# Reshaping a nanobody against a Leptospira UPF0102 protein

The binder covers a largely hydrophobic surface of the UPF0102 protein LEP1GSC192_1680 from Leptospira: the C-terminal strand and tail, a neighbouring strand, and parts of nearby helices.

Target sequence: MGPVSKYKVRKGKEGENLAVELLLKQGHRILERNFRIKKGEIDIISEKENVLYFTEVKYWAKISPIHPLEIFHPAKMKKMKTAAEYYLSKNVSFRDHFVSFSLALITEKRELKYYLNLF

Starting nanobody: QVQLQESGGGLVQAGGSLRLSCAASGSSISRYSMGWYRQAPGKQRELVAHSAVRGFANYADSVKGRFTISRDNAKNTVYLQMNSLKPEDTAVYYCNAKSFEYSPDTPSYWGQGTQVTVSS

Structure prediction before any mutation:
Amino acid sequence: MGPVSKYKVRKGKEGENLAVELLLKQGHRILERNFRIKKGEIDIISEKENVLYFTEVKYWAKISPIHPLEIFHPAKMKKMKTAAEYYLSKNVSFRDHFVSFSLALITEKRELKYYLNLF
Amino acid sequence: QVQLQESGGGLVQAGGSLRLSCAASGSSISRYSMGWYRQAPGKQRELVAHSAVRGFANYADSVKGRFTISRDNAKNTVYLQMNSLKPEDTAVYYCNAKSFEYSPDTPSYWGQGTQVTVSS
């Protein structure tokens, strides 16, 4: 479990950093990273204009391409929505913001594909 | 490439209703998030309603409970049902489509707008 687990964790941090870099270049303000509650988590929370973006970072294995919407099965969507609702309950200044659930997909070639407004 | 054409605007008295339509051509709306924006004279264009690719909708606080965004993929059309209209809803309403695949080379797409005027 040791070296393989550490490698996946480090690779995840590289992908998260790439996603943050893209969001910053696109004018987002990063509010949180690795936001976790008992029943959910969000990898990146950012804001641009009057929209909050709740982003999942995912690493694409080269086994086969998967359509981005297939990554979000109902249980995952529920967990992300639960975490987002909690965040909004604790950050009342954002309650009038629009909400976007998004995916940052990192390929094996370290290319970032970003998908907005999935659900 | 998607082209958008709004319709359904007009003059209506306060408390009334209108349904705006946004007919899309050139591409299926099923691959886009769709939004309605409005712009009143002398003000910035603002997002009013947004429909995610998988149909989740969210709204500006000023219109929650009064406005509803919906899609009809068979007609390639997005609607904004506007109920309990107020004079402050007076604006040009614009339809917007954004590809869910985010790319610097792919701009969002806008319609030409439709005027909504709510009289007291």

All structures and binding outcomes here are computational estimates, and none has been measured. Numbering is sequential along each chain, not by an antibody scheme. Each step alters the working design, the best binder so far. Changed positions belong to the binder, and the residues they contact belong to the target.

## Step 1

N58 in CDR2 packs on target F98 and hydrogen-bonds to the V99 backbone, while Y102 in CDR3 contacts target Q26, Y114 and L116. With N to Q at position 58 and Y to N at position 102, how would the binder fare?

Likely better, and both changes carry forward. Q58 keeps its contacts and also packs on V99, perhaps thanks to its extra length. N102 retains the Q26 hydrogen bond and backbone pairing with Y114, so a ring seems unnecessary.

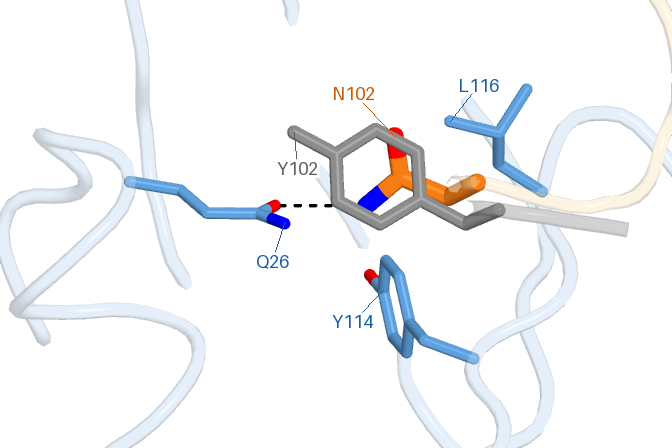
Y to N at position 102 beside Q26, Y114 and L116, with the old side chain gray, the new one orange and target residues blue. Throughout, dashed lines are the polar contacts of just the one model drawn; some don't hold up in repeat predictions, and the text doesn't count them.

## Step 2

Q58 hydrogen-bonds to the target's V99 backbone, and N102 to Q26. Do Q to I at position 58 and N to S at position 102 weaken the interaction?

Yes, greatly, in a prediction that yields no reliable pose. Isoleucine lacks a polar tip and serine is short, so both bonds may be lost.

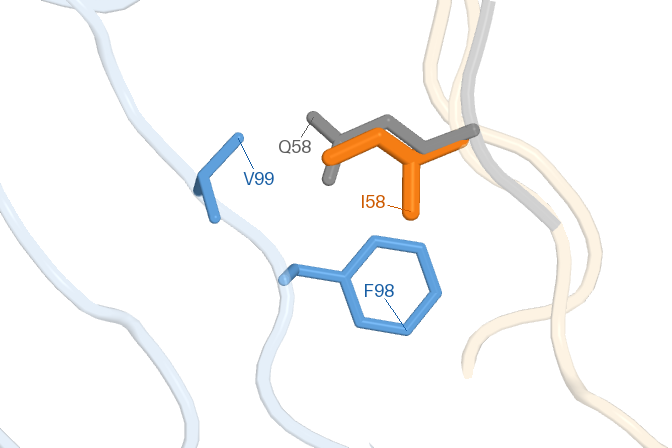
Q to I at position 58, laid onto the earlier pose, near target F98 and V99.

## Step 3

S33 in CDR1 hydrogen-bonds to target N117, and F100 packs on H67, P68, Y115 and L118. Are S to D at position 33 and F to Y at position 100 likely to hurt?

Yes, probably a great deal. D33 keeps the bond, but Y100 leaves H67 and L118, and binder V53 loses its backbone pairing with N117. The added polar groups may push the loops out of place.

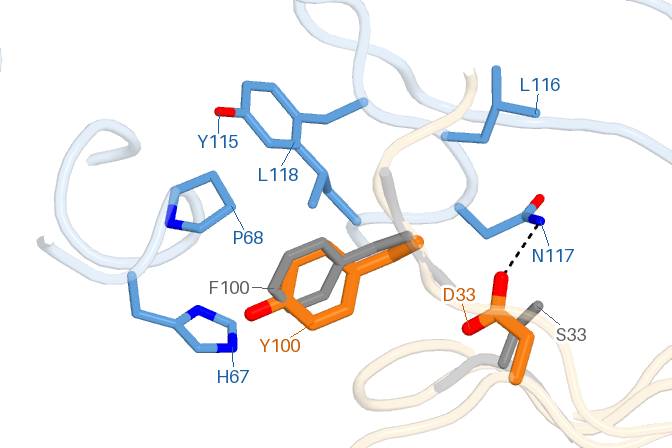
F to Y at position 100 and S to D at position 33, near target H67, Y115, N117 and L118.

## Step 4

R54 lies against target L69, M77, L118 and F119, and N102 bonds to Q26. If we make R to I at position 54 and N to Y at position 102, do we lose affinity?

No, predicted affinity holds, though the working design stays. I54 keeps L69, F119 and the backbone bond to L118, while Y102 adds packing on Q26. A loss at one site could mask a gain at the other.

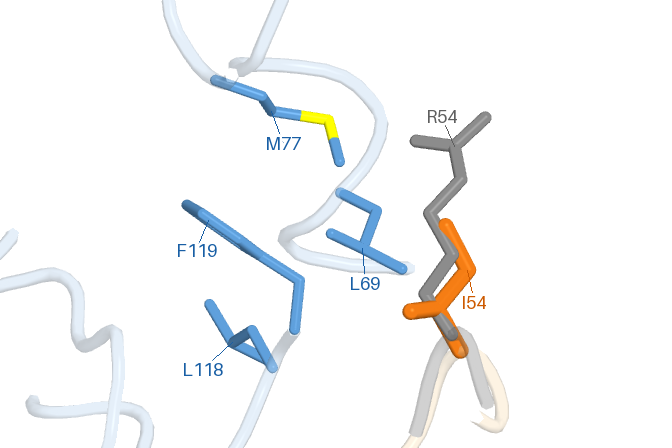
R to I at position 54, near target L69, M77, L118 and F119.

## Step 5

Y59 only grazes target F98, and N102 bonds to Q26. Imagine Y to K at position 59 with N to D at position 102: how would affinity compare?

It is expected to be lower. K59 remains peripheral, and D102 loses the Q26 bond, possibly because aspartate cannot donate hydrogen bonds as an amide does.

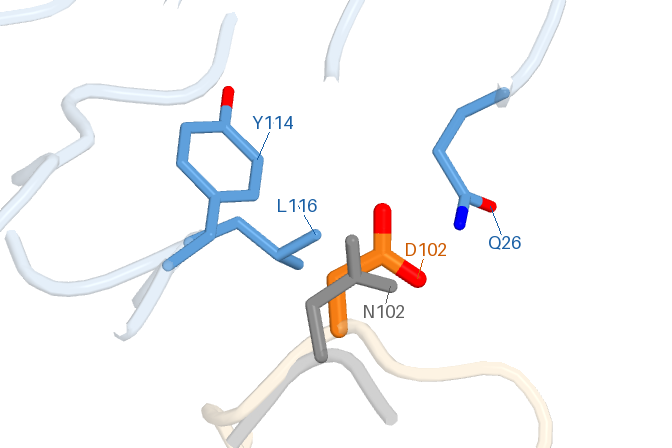
N to D at position 102, near target Q26, Y114 and L116.

## Step 6

F56 rests on target F119, and N102 contacts Q26, Y114 and L116. Which binds more strongly, the working design or a variant with F to Y at position 56 and N to W at position 102?

They are predicted to be equivalent, so nothing is adopted. Y56 still meets F119. W102 packs on L22 and Q26, which may make up for its missing hydrogen bond to Q26.

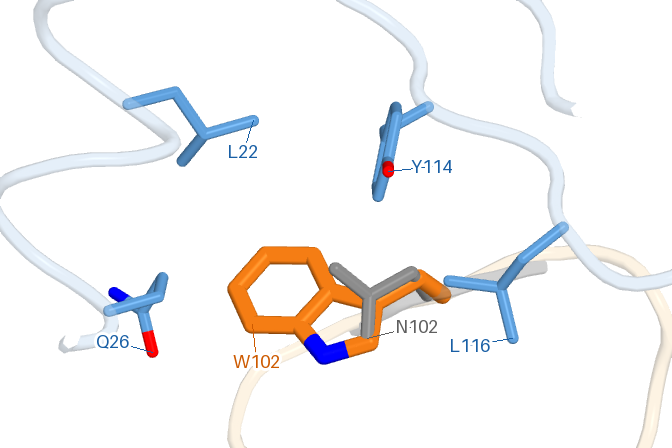
N to W at position 102, near target L22, Q26, Y114 and L116.

## Step 7

R54 packs on target L69, M77, L118 and F119, while Y59 skims F98. How would the binder fare with R to F at position 54 and Y to W at position 59?

Likely worse. Both rings keep the old contacts, but binder V53 loses L69. Crowding is possible, though the contacts explain little.

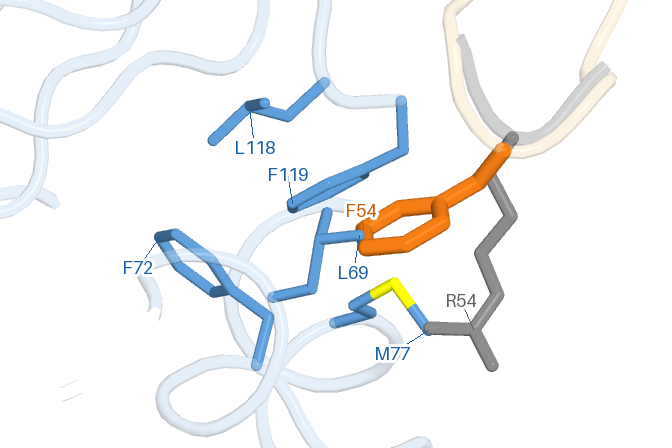
R to F at position 54, near target L69, M77, L118 and F119.

## Step 8

V53 packs on target L69 and L118, and Q58 on F98 and V99. Do V to A at position 53 and Q to F at position 58 weaken the interaction?

Yes, the modelled loss is large, with no dependable pose. Alanine offers less packing, and phenylalanine cannot replace glutamine's hydrogen bond to V99; either could matter.

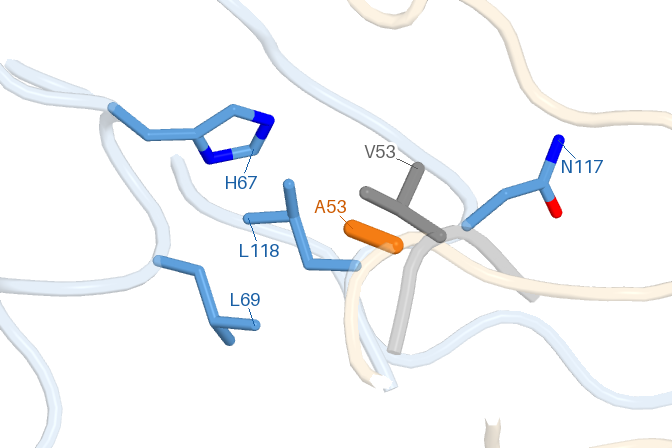
V to A at position 53, near target L69, N117 and L118.

## Step 9

S33 bonds to target N117, and E101 packs on Y115. Are S to P at position 33 and E to M at position 101 likely to hurt?

Yes, they probably do. P33 loses the bond, though binder H50 forms one instead. M101 moves to Y114 and binder F100 leaves L118, suggesting an unhelpful shift of CDR3.

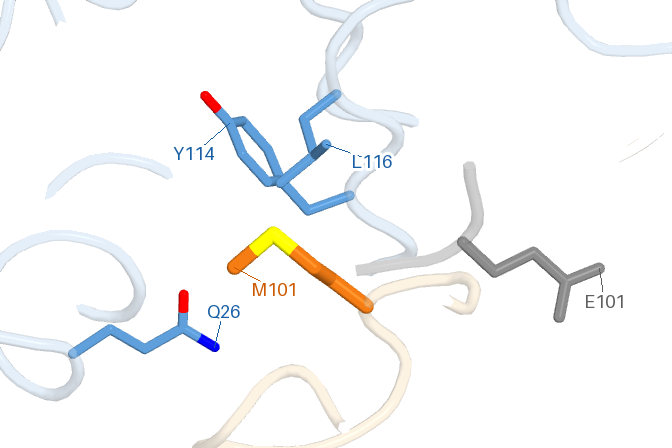
E to M at position 101, with the old binder laid onto the new pose, near target Q26, Y114 and L116.

## Step 10

S33 contacts target N117, and R54 pairs with the L118 backbone. If we make S to N at position 33 and R to V at position 54, do we lose affinity?

Yes, predicted affinity falls steeply. N33 bonds to the N117 backbone, V54 leaves M77 and L118, and binder V53 unpairs from N117. CDR2 appears to lose its grip on the tail.

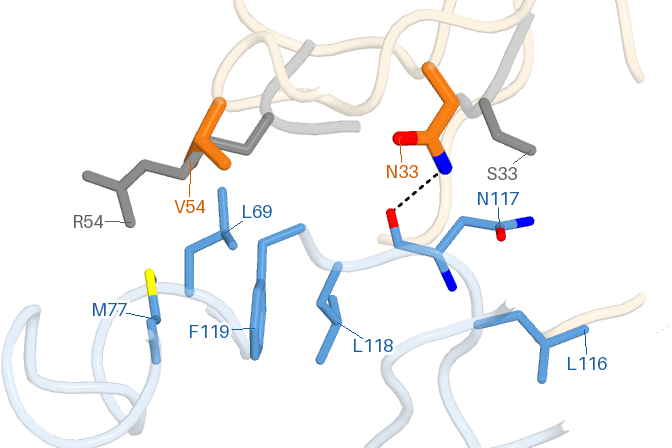
R to V at position 54 and S to N at position 33, near target L69, M77, N117 and L118.

## Step 11

S99 has no lasting target contact, while F100 packs on H67, P68, Y115 and L118. Imagine S to D at position 99 with F to V at position 100: how would affinity compare?

It is predicted to be higher, and both changes join the working design. V100 keeps just L118 and the backbone bond to L116, D99 stays clear, and binder S33 loses its N117 bond. The contacts do not explain the gain, though valine's preference for extended backbone may help.

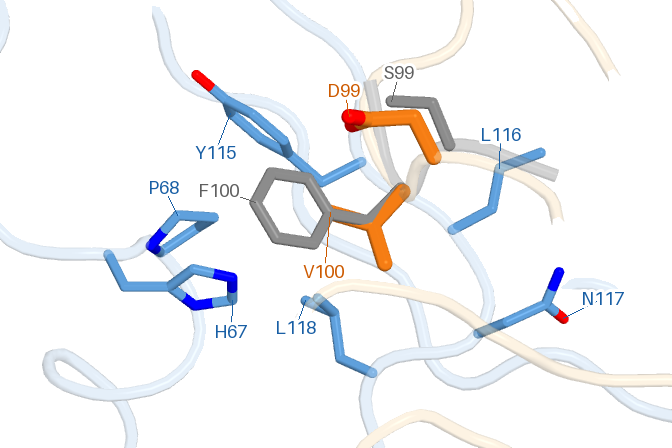
F to V at position 100 and S to D at position 99, near target H67, Y115, L116 and L118.

## Step 12

A52 packs on target F119, and Y59 brushes F98. Which binds more strongly, the working design or a variant with A to G at position 52 and Y to N at position 59?

The variant is modelled as stronger and becomes the working design. Neither new residue touches much, but binder R54 now bonds to the backbones of L69 and F72, and its own backbone switches from L118 to F119. Glycine may let CDR2 settle around the tail, although it is not tested alone.

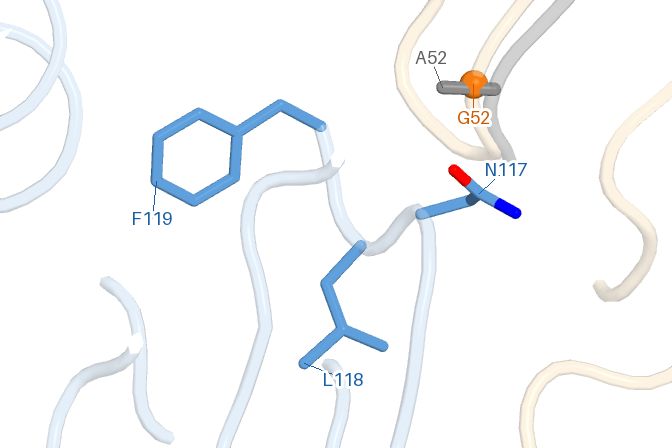
A to G at position 52, near target N117, L118 and F119.

## Step 13

V53 packs on target L69 and pairs with N117 and F119, while V100 packs on L118. How would the binder fare with V to A at position 53 and V to A at position 100?

Likely worse. A53 gains L118 but loses the F119 bond, A100 trades L118 for Y115, and binder R54 releases F72. The valines may help hold the backbone in position.

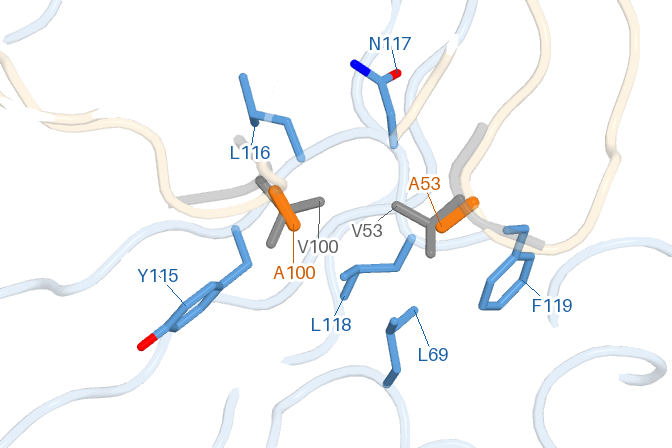
V to A at positions 53 and 100, near target L69, Y115, L118 and F119.

## Step 14

V53 pairs with target N117 and F119, and N102 bonds to Q26 and Y114. Do V to Y at position 53 and N to L at position 102 weaken the interaction?

Yes, according to the prediction. Y53 reaches L118 but loses the F119 bond, and L102 keeps only packing on L116. Added hydrophobic bulk apparently fails to replace those hydrogen bonds.

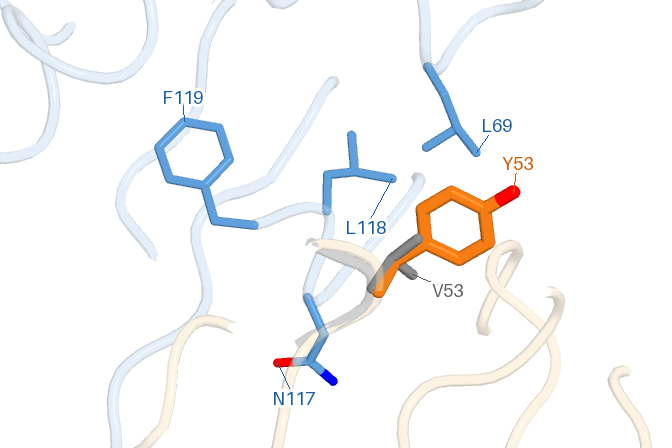
V to Y at position 53, near target L69, N117, L118 and F119.

## Step 15

G52 lies close to target N117 and F119, while F56 packs on V99, F101 and F119. Are G to E at position 52 and F to W at position 56 likely to hurt?

Yes, probably severely, and no trustworthy pose emerges. Both add bulk, and glutamate may bury a charge beside F119.

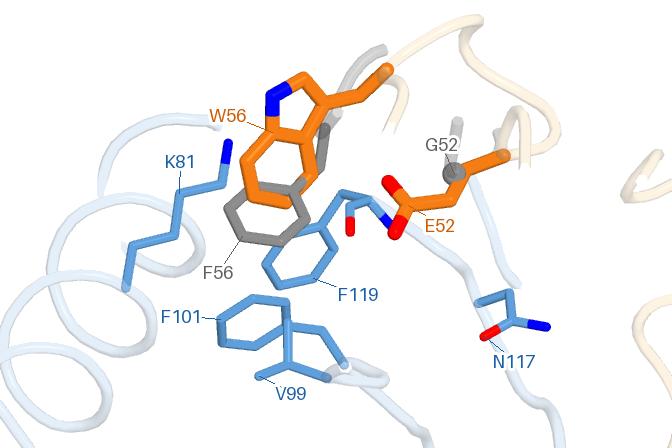
F to W at position 56 and G to E at position 52, near target V99, F101, N117 and F119.

## Step 16

R54 bonds to the target's L69 and F72 backbones, and F56 packs on V99, F101 and F119. If we make R to K at position 54 and F to Y at position 56, do we lose affinity?

No, predicted affinity is about the same, and the working design stands. K54 keeps the L69 bond but not F72, and Y56 adds K81. A long cation and a six-membered ring seem to preserve the essentials.

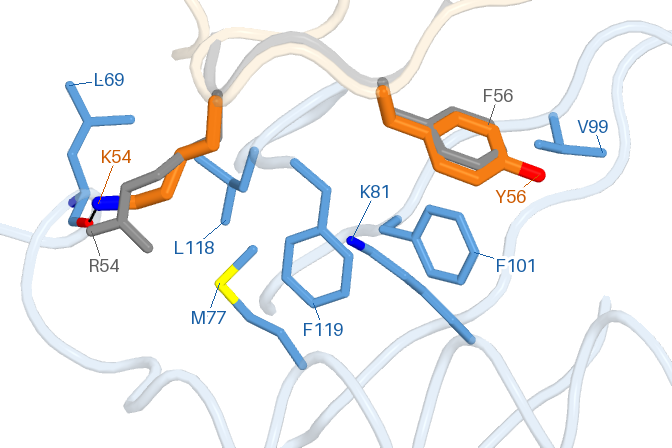
R to K at position 54 and F to Y at position 56, near target L69, M77, K81 and F119.

## Step 17

H50 packs on target F98 and N117, while R54 contacts L69, F72, M77 and F119. Imagine H to F at position 50 with R to G at position 54: how would affinity compare?

It is expected to be far lower. F50 keeps both contacts, but G54 retains only a backbone bond, now to L118, and binder G55 and F56 unpair from F119. The long side chain probably anchors the loop.

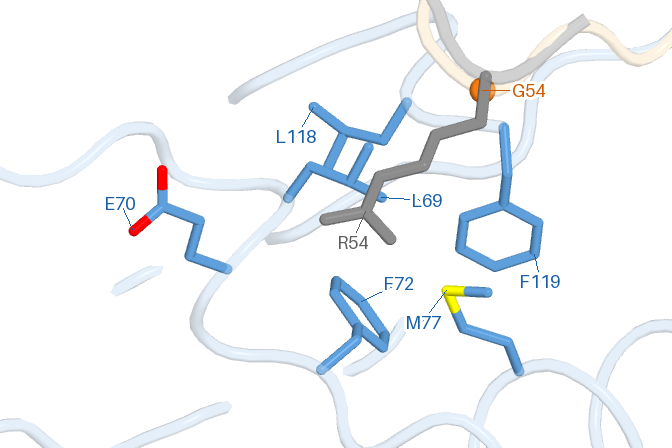
R to G at position 54, near target L69, F72, M77 and F119.

## Step 18

R31 bonds to target H67, and F56 packs on V99, F101 and F119. Which binds more strongly, the working design or a variant with R to P at position 31 and F to I at position 56?

The working design, by a wide predicted margin. P31 loses H67, I56 trades V99 for K81, and binder positions 54 to 56 lose their backbone bonds to F119. The flat ring may support that arrangement.

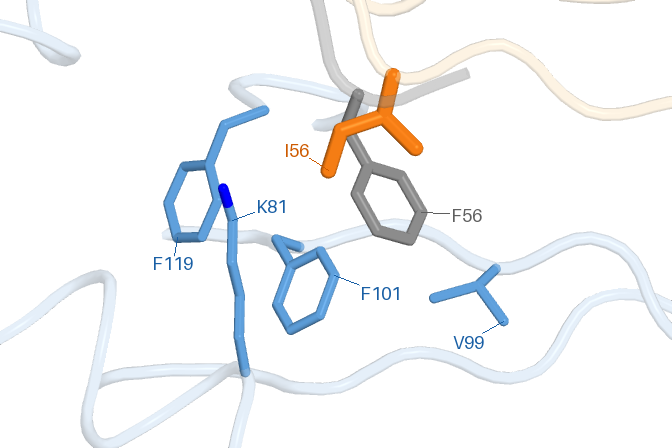
F to I at position 56, near target K81, V99, F101 and F119.

## Step 19

S33 packs on target N117, and G55 bonds through its backbone to F119. How would the binder fare with S to H at position 33 and G to F at position 55?

Likely far worse, without a credible pose. Either ring may be too large for its place beside the tail.

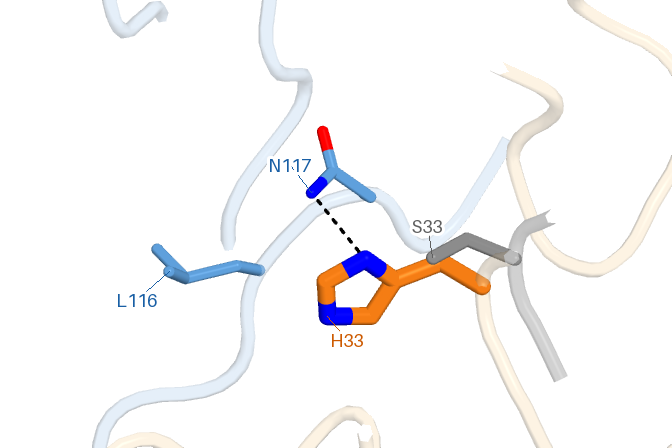
S to H at position 33, near target L116 and N117.

## What this target wants

The best design comes from step 12, carries G52, Q58, N59, D99, V100 and N102, and is predicted to bind far better than the start.

Final nanobody: QVQLQESGGGLVQAGGSLRLSCAASGSSISRYSMGWYRQAPGKQRELVAHSGVRGFAQNADSVKGRFTISRDNAKNTVYLQMNSLKPEDTAVYYCNAKDVENSPDTPSYWGQGTQVTVSS

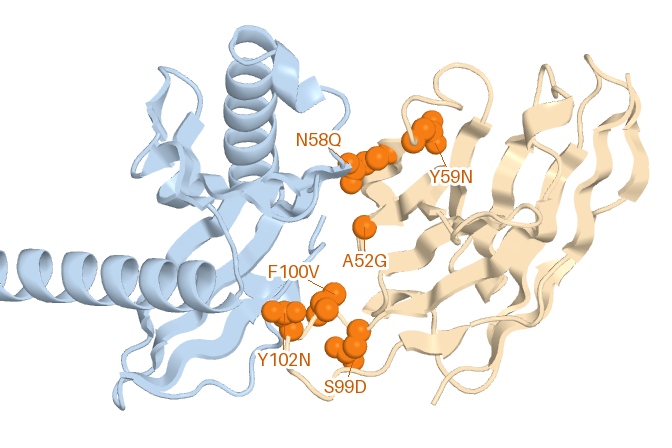
The final complex, with the target pale blue, the binder pale orange and side chains that differ from the start as orange spheres.

The predictions favor backbone pairing along the target's end, with binder positions 100 and 102 meeting L116 and Y114, and positions 53 to 56 gripping N117 and F119. They favor glycine at 52 and 55, valine at 53 and 100, arginine or lysine at 54 to reach the L69 backbone, and phenylalanine or tyrosine at 56. Glutamine suits 58, beside target F98 and V99, and 102 does best with a side chain that engages Q26.

They disfavor replacing the binder's S33 or R31, adding bulk at 52 or 55, putting glycine or valine at 54, and making 58 hydrophobic. Because every change comes paired with another, these preferences remain inferences.